# Substitutions in a minibinder against a putative sugar dehydrogenase

The target was a putative sugar dehydrogenase from Bacillota, or possibly one domain of it.

Target sequence: MKRNNVRMMVDLHSRWSPLFAIPKQAIEEGEIGEPYSAYYRLNDIKWVATDLLPWAAKSSILWFLGYHSVDVLRWLFDDEVERVYAVSREGILKGEGVDTADIYQTILEFRKGGIATMENGWITPNTNPNVNDMKLNITGTKGMFNIDPTHSQMMERFTETKADRPDLLVRHFIHGKPKGFAYESIRHFVDQLASGEPFHVTVDDAFNTTMVILAIMESAKTRTPVKVVY

Starting binder: MVRFLLEKRGGGIEYGVITLTDPDGDEANVILPDDEEYIKYVISILKDLQETRPGLTIDVDDADIDEDDDDDDEVVLLII

Predicted complex (target, then binder):
């Protein structure tokens, strides 16, 4: 029987963002001691659910954004989630014909004792100058990071018809060349195929993140804490 | 796993496939949302990477992911 493995990478591309990669390296080097508590919100404007993604009603903000949020928190804590408690609300999107939850708010408990609060929604007003509304705070025993790319106002564009904040991190072009952390994760995939070296994001990372998302959905449905089963 | 995540993330499988082929004929598949602007961006990335890998061939396909999965050596990047 052949044991040549199918090679697969799920593109948890947040790991290639300097917003998370720089803190991760600092944590590994002990700069903030042991990760202790975090707050992480990752939300989109309503337009994403009503217009951009015709399939939004057949899915969830947890699958669209929460999946990435869970992986970032697992990565920064270097740990696995033991238990979750979540609540959700619905009605705003449903009133516009998109039958899916508006927002989830989740408490995560990690095996080694870390705790995090996590928020994922797509009801941010469309007048928000960024598509994303993102903030992460992580406190360790000896320090902390505050991360807020969506409210930093690094670049604002005003024309006769538009006021917004162009994306500077995820995907963009510089001198006609594609750049951003969405580029870097794909470059990693191609590089590892060429070298034969393993992918940074493993099948186990994808599986474990999936199991946390399923537990969050169960917790919100039952209104009880749920132990994650791996 | 691929089919499960495509179903949950995409709610019914509307995904594109970009096939990378090396000079020896070995293939890798990039599976991504069927979003015209995003597909263009990913293609531009692959073309930029191709500049240092001149034997790499890039083919775009709208094939349904349910069609065929009997190649044990298939290499996949799943963009979600």
């Amino acid at each position: 029987m052949k044991r040549n493995n199918v090679r697969m990478m799920v593109d948890l591309h947040s790991r290639w963002s300097p917003l998370f990669a720089i803190p991760k390296q600092a944590i590994e080097e002990g700069e903030i001691g042991e990760p202790y508590s975090a707050y992480y919100r990752l939300n989109d404007i309503k337009w994403v659910a009503t217009d951009l993604l015709p399939w939004a009603a057949k899915s969830s903000i947890l699958w669209f954004l929460g999946y990435h949020s869970v992986d970032v928190l697992r990565w920064l804590f270097d740990d696995e989630v033991e238990r979750v408690y979540a609540v959700s609300r619905e009605g705003i999107l449903k009133g516009e014909g998109v039958d899916t939850a508006d927002i989830y708010q989740t408490i995560l408990e990690f095996r080694k004792g870390g705790i995090a609060t996590m928020e994922n929604g797509w009801i941010t007003p469309n007048t928000n100058p960024n598509v994303n509304d993102m903030k992460l705070n992580i406190t360790g025993t000896k320090g902390m990071f505050n991360i807020d790319p969506t409210h930093s106002q690094m670049m604002e564009r005003f024309t006769e018809t538009k006021a917004d904040r162009p994306d500077l991190l995820v995907r963009h072009f510089i001198h006609g060349k594609p750049k951003g952390f969405a580029y870097e994760s794909i470059r990693h995939f191609v590089d590892q195929l060429a070298s034969g070296e393993p992918f940074h994001v493993t099948v186990d990372d994808a599986f474990n993140t999936t199991m946390v998302i399923l537990a969050i959905m169960e917790s919100a449905k039952t209104r009880t804490p749920v132990k994650v089963v791996y | 796993m691929v089919r499960f995540l495509l179903e949950k993330r995409g709610g019914g499988i509307e995904y594109g496939v970009i096939t990378l082929t090396d000079p020896d004929g070995d293939e890798a598949n990039v599976i991504l949302p069927d979003d015209e602007e995003y597909i263009k961006y990913v293609i531009s990335i692959l073309k930029d990477l191709q500049e240092t890998r001149p034997g790499l061939t890039i083919d775009v396909d709208d094939a349904d992911i349910d069609e065929d999965d009997d190649d044990d050596d298939e290499v996949v990047l799943l963009i979600i």

All structures here were computed, and every verdict on binding rests on a prediction about the interface, not on a measurement.

Step 1. Changing the starting binder from L to V at position 5, K to Y at position 8 and I to M at position 45 was predicted to be severely damaging. Binder L5 had touched target Y67, K8 had engaged target S59 and W63, and I45 had rested against target P178, Y183 and I186. The variant could not be placed reliably, so the starting design remained the incumbent.

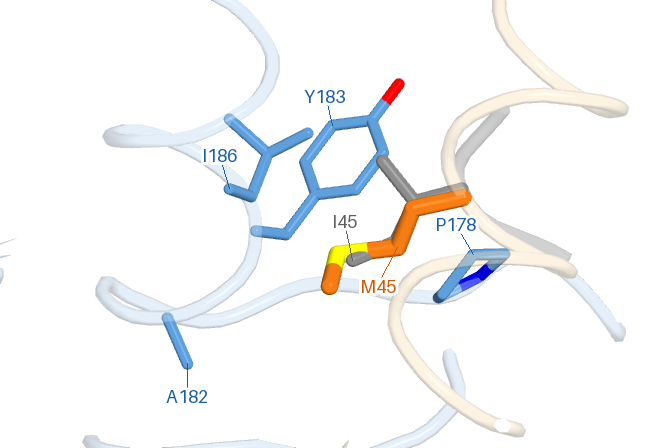
I to M at position 45 near target P178, Y183 and I186, with the old side chain gray, the new one orange and target residues blue. Each close-up shows one of several predicted models, with close polar atoms joined by dashes; some don't hold up in repeat predictions, and the text doesn't count them.

Step 2. With L to Y at position 49, E to D at position 51 and I to V at position 80, predicted affinity was lower. Binder Y49 gained hydrogen bonds to target R187 and D191 but left Y183. The shorter D51 lost the salt bridge to target K177, while V80 retained its predecessor's contacts. The new hydrogen bonds apparently did not offset the losses.

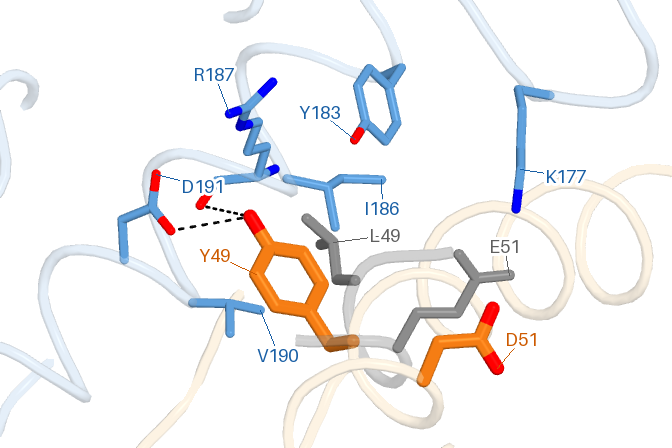
L to Y at position 49 and E to D at position 51, with target K177, Y183, R187 and D191.

Step 3. A variant with V to N at position 30, I to V at position 45 and D to E at position 73 underperformed badly in silico. Only binder I45 had made substantial target contacts, but no dependable complex emerged to show which substitution mattered.

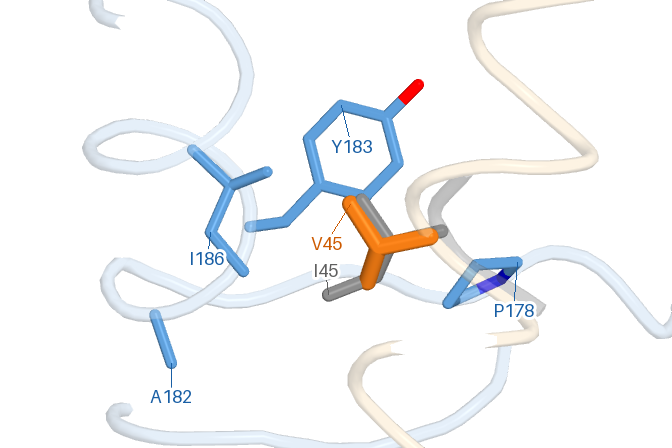
I to V at position 45, beside target P178, Y183 and I186.

Step 4. Together, M to E at position 1 and V to N at position 75 were predicted to weaken binding greatly. Binder M1 had lain against target M8, A206 and F207, and V75 against target R7, F189 and L193. The variant's placement was uncertain, though polar groups plausibly suited these largely nonpolar patches poorly.

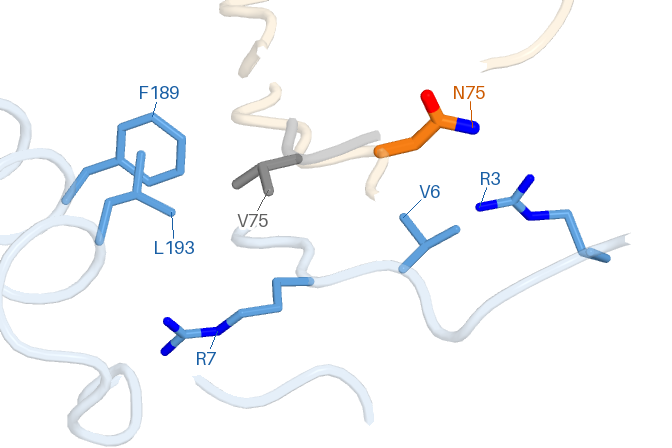
V to N at position 75, near target R7, F189 and L193.

Step 5. The combination of M to L at position 1, K to Q at position 8 and E to K at position 74 was predicted to be tolerated, with no clear gain. Binder L1 kept target M8 and A206 but lost F207, while Q8 preserved the old contacts and added a hydrogen bond to target W63. Position 74 only grazed the target with either charge. The incumbent stayed.

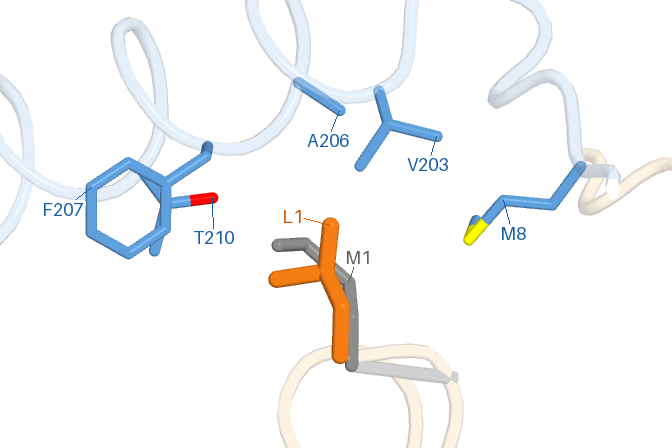
M to L at position 1, with target M8, A206 and F207.

Step 6. After M to F at position 1, D to M at position 73 and V to R at position 75, the binder was predicted to bind more weakly. Its F1 kept the methionine's partners, and M73 had no lasting contact. Binder R75 gave up target F189 and L193, perhaps because a charged group fitted poorly there. The pose also shifted, and binder F4 left target W63 and T210.

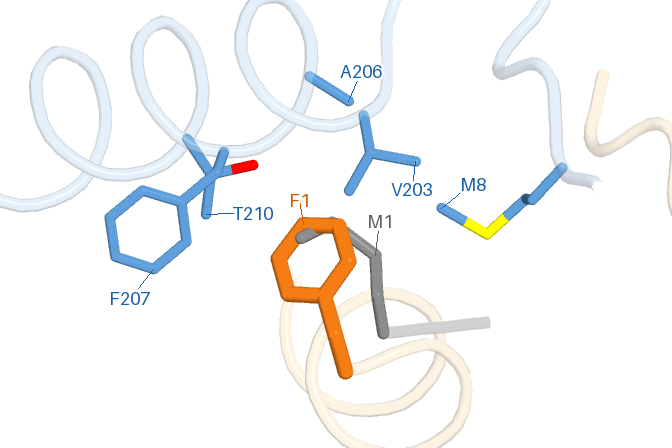
M to F at position 1, beside target M8, A206 and F207.

Step 7. Predicted affinity was far lower with I to K at position 45, V to A at position 76 and L to Y at position 78. Binder A76 and Y78 maintained the backbone pairing with target R7, M9 and D11. Binder K45 kept the isoleucine's partners and hydrogen bonded to the target A182 backbone, but Y41 lost target P178 and K179. A charge in this mostly nonpolar site may have been costly, although the contacts hardly explained so large a drop.

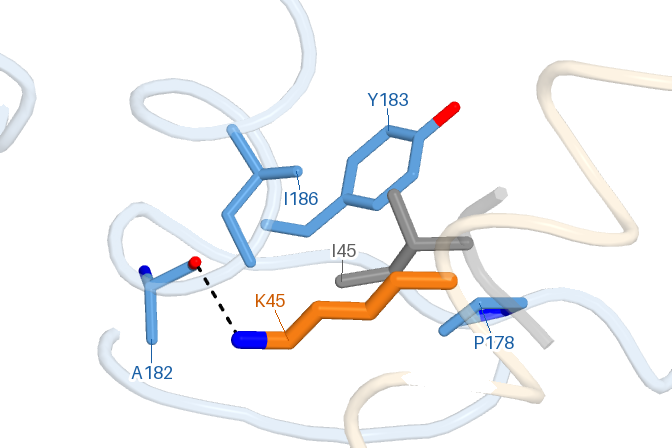
I to K at position 45, among target P178, A182, Y183 and I186.

Step 8. Pairing G to N at position 10 with I to S at position 45 underperformed in silico. Binder N10 lost glycine's faint contact with target W55, and S45 retained only target Y183. Binder K8 also lost its backbone hydrogen bond to target S59. Since glycine permits unusual loop geometry, either substitution could have been responsible.

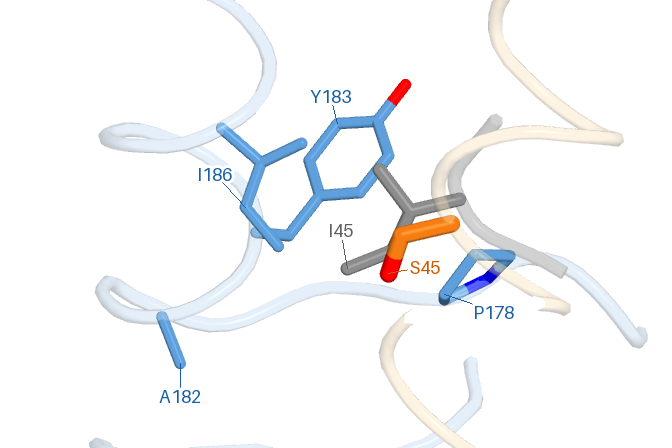
I to S at position 45, with target P178, Y183 and I186.

Step 9. Substituting L to Y at position 46 and E to D at position 74 was predicted to be highly damaging. Both binder residues had been peripheral, with L46 just brushing target I186 and V190. No trustworthy pose was obtained, and the old contacts offered little explanation.

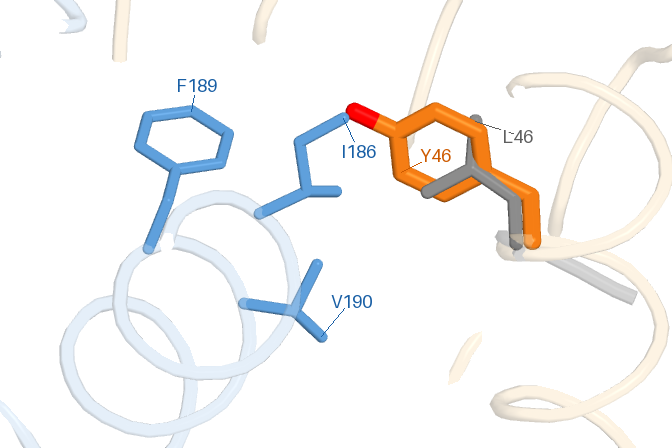
L to Y at position 46, near target I186, F189 and V190.

Step 10. With E to H at position 74 and L to P at position 77, the design was predicted to bind much more weakly. Binder L77 had sat against target M9, D11, I186 and F189, between two residues that paired with the target's strand. Proline distorts strands, making it the likelier cause, but the variant lacked a reliable pose to confirm this.

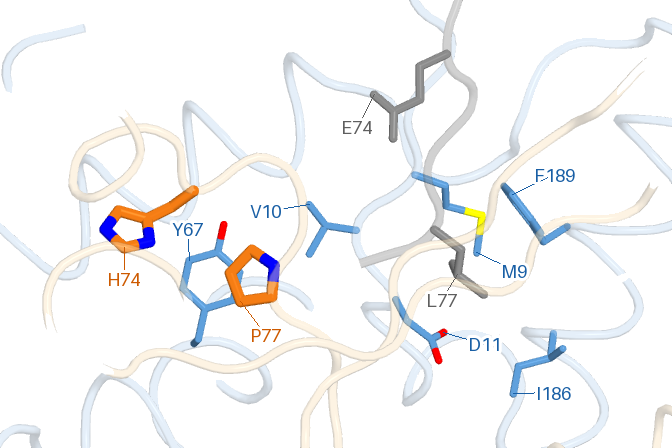
L to P at position 77 and E to H at position 74, laid onto the earlier pose beside target M9, D11, I186 and F189.

Step 11. The pair L to F at position 5 and R to M at position 9 outperformed the incumbent in silico and replaced it. Where binder L5 had touched target Y67, F5 lay against target M8, A206 and F207. Binder M9 kept the backbone hydrogen bond to target S59 and exchanged target F64 for W63 and Y67. Binder F4 moved from target W63 and L214 to F207. The first helix appeared to have resettled with a better hydrophobic fit, though neither substitution was tested alone.

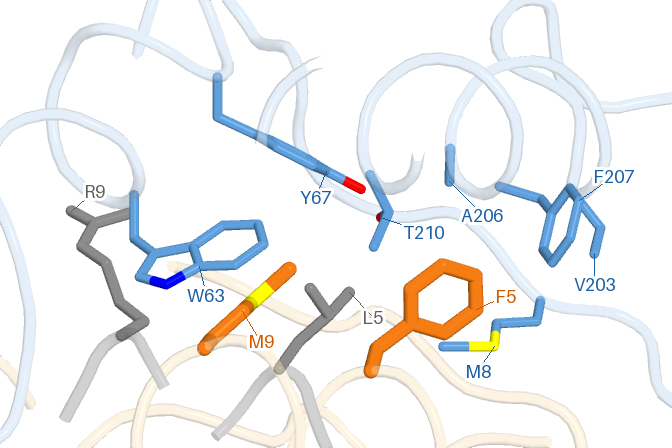
L to F at position 5 and R to M at position 9, with target M8, W63, Y67, A206 and F207.

Step 12. In the new incumbent, F to V at position 5 and L to I at position 78 were predicted to weaken binding. Binder I78 reproduced the leucine's contacts, whereas V5 lost target A206 and F207 and scarcely reached M8. Valine was probably too small to fill the ring's place.

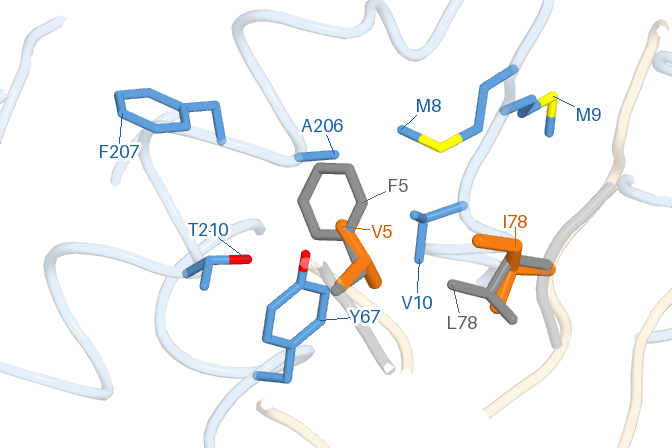
F to V at position 5 and L to I at position 78, near target M8, V10, A206 and F207.

Step 13. Revisiting M to L at position 1 and K to Q at position 8 gave a lower predicted affinity. Binder L1 kept target M8 and V203, but Q8 lost the lysine's contact with target L214. The pair had been tolerated in step 5, alongside a third substitution and before binder K8 reached T210 and L214 on the target. Lysine's length may have mattered more in the new arrangement.

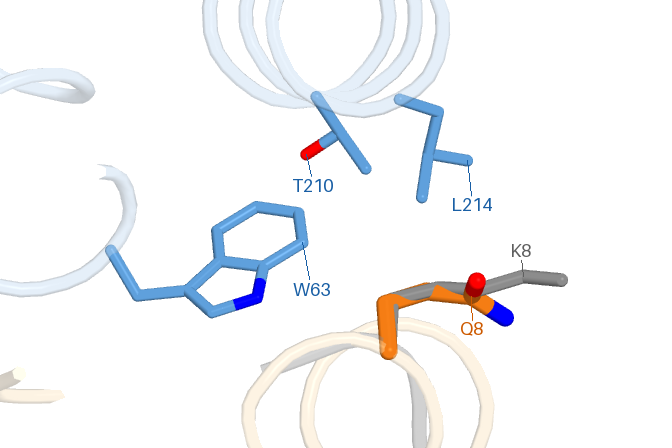
K to Q at position 8, beside target W63, T210 and L214.

Step 14. Introducing V to Y at position 2, D to Q at position 48 and L to R at position 49 was predicted to be very damaging. Binder Y2 still touched target M8, but Q48 lost the salt bridge to target K177 and the hydrogen bond to Y183. Binder E51 lost its bridge to K177 too. Binder R49 paired with target D191, yet left Y183 and I186 and approached the like-charged R187. One new ion pair seemed poor compensation.

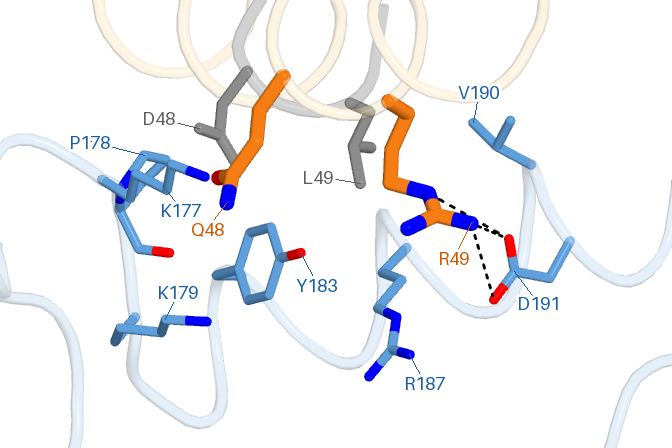
L to R at position 49 and D to Q at position 48, with target K177, Y183, R187 and D191.

Step 15. A design carrying F to Y at position 5, V to Y at position 30 and D to M at position 35 fell far short of the incumbent in silico. Binder V30 and D35 had made only glancing target contacts. A hydroxyl might have been unwelcome in the nonpolar site of binder F5, but without a credible pose this remained conjecture.

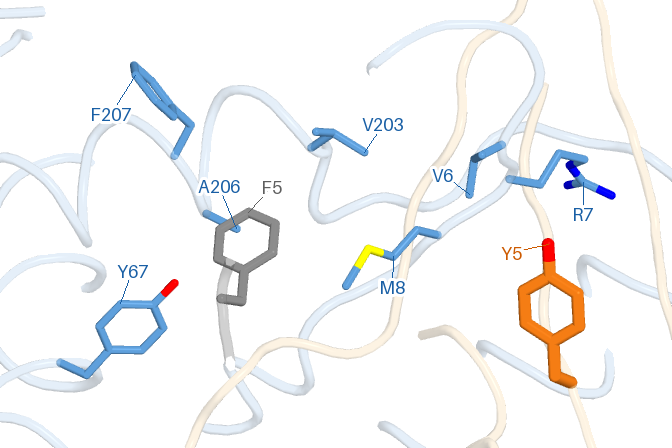
F to Y at position 5, laid onto the earlier pose near target M8, A206 and F207.

Step 16. The set of I to A at position 45, T to D at position 52 and R to H at position 53 was predicted to be advantageous and became the incumbent. Binder A45 kept target Y183 but released I186, and position 52 remained without a stable contact. Binder H53 replaced a salt bridge to target D191 with a hydrogen bond and also touched V190. Binder Y38 regained target R171, while Y41 regained P178 and the K179 backbone. Alanine may have let the helix settle closer, but the similarly small serine had not helped in step 8, and the credit could not be divided.

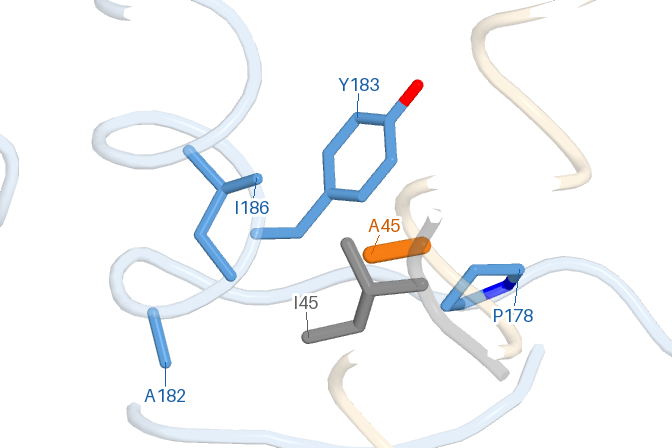
I to A at position 45, with target P178, A182, Y183 and I186.

Step 17. Making M to L at position 9 and L to K at position 78 was predicted to weaken binding sharply. Binder K78 lost the backbone hydrogen bonds to target M9 and D11 and the contacts with M8 and V10. The pose changed, taking binder L9 away from target S59, W63 and Y67 and over to M8, V10 and A206. A charge on the pairing strand may have prompted this rearrangement.

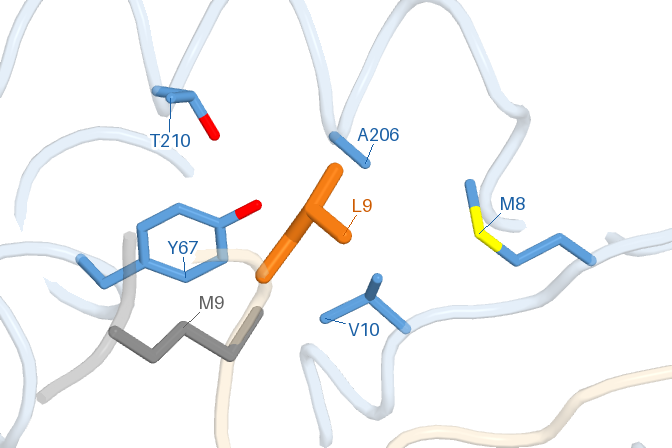
M to L at position 9, with the old binder laid onto the new pose near target M8, V10, Y67 and A206.

Step 18. Predicted affinity was much lower after F to I at position 4, F to H at position 5 and L to Q at position 49. Binder I4 lost target F207 and T210, and H5 left its nonpolar site for target W63. Binder Q49 hydrogen bonded to target Y183 but lost I186. Reduced hydrophobic contact from both helices probably contributed.

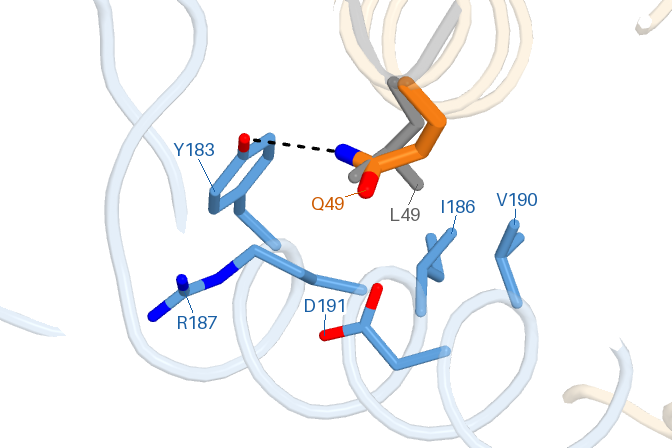
L to Q at position 49, among target Y183, I186, R187 and V190.

The best design was the incumbent from step 16, which was predicted to bind far more tightly than the starting binder. It carried F5 and M9 from step 11, together with A45, D52 and H53.

Final binder: MVRFFLEKMGGGIEYGVITLTDPDGDEANVILPDDEEYIKYVISALKDLQEDHPGLTIDVDDADIDEDDDDDDEVVLLII

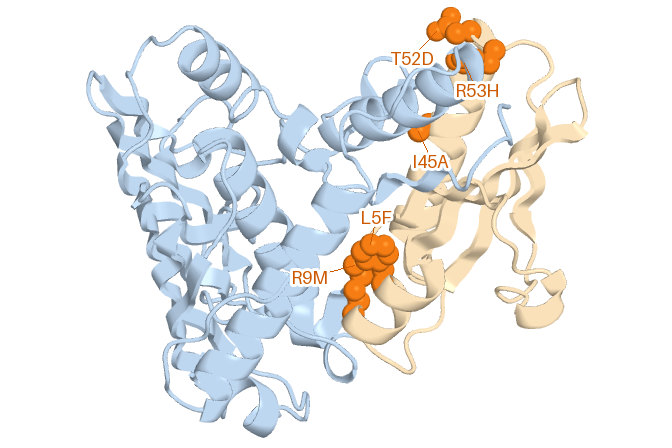
The final complex, with the target pale blue, the binder pale orange and the side chains that differ from the start shown as orange spheres.

The predictions favored three binder regions, although substitutions always came in groups and single preferences remained inferences. In the first helix, they favored F4 and F5 against the target surface of M8, A206, F207 and T210, with the long K8 and M9 beside target W63. Variants with smaller or more polar replacements for F5 all fared worse.

In the second helix, they favored Y41 near target P178 and K179, acidic D48 and E51 facing K177, and a nonpolar L49 against Y183, I186 and V190. Alanine at position 45 succeeded in company with H53, which met target D191. Designs that traded L49 for new polar contacts consistently underperformed in silico.

In the terminal strand, the predictions favored intact backbone pairing of binder V76 and L78 with target R7, M9 and D11, and nonpolar side chains at positions 75, 77 and 78. They argued against proline in this strand, charged or polar groups at those nonpolar positions, and removal of the acids facing target K177.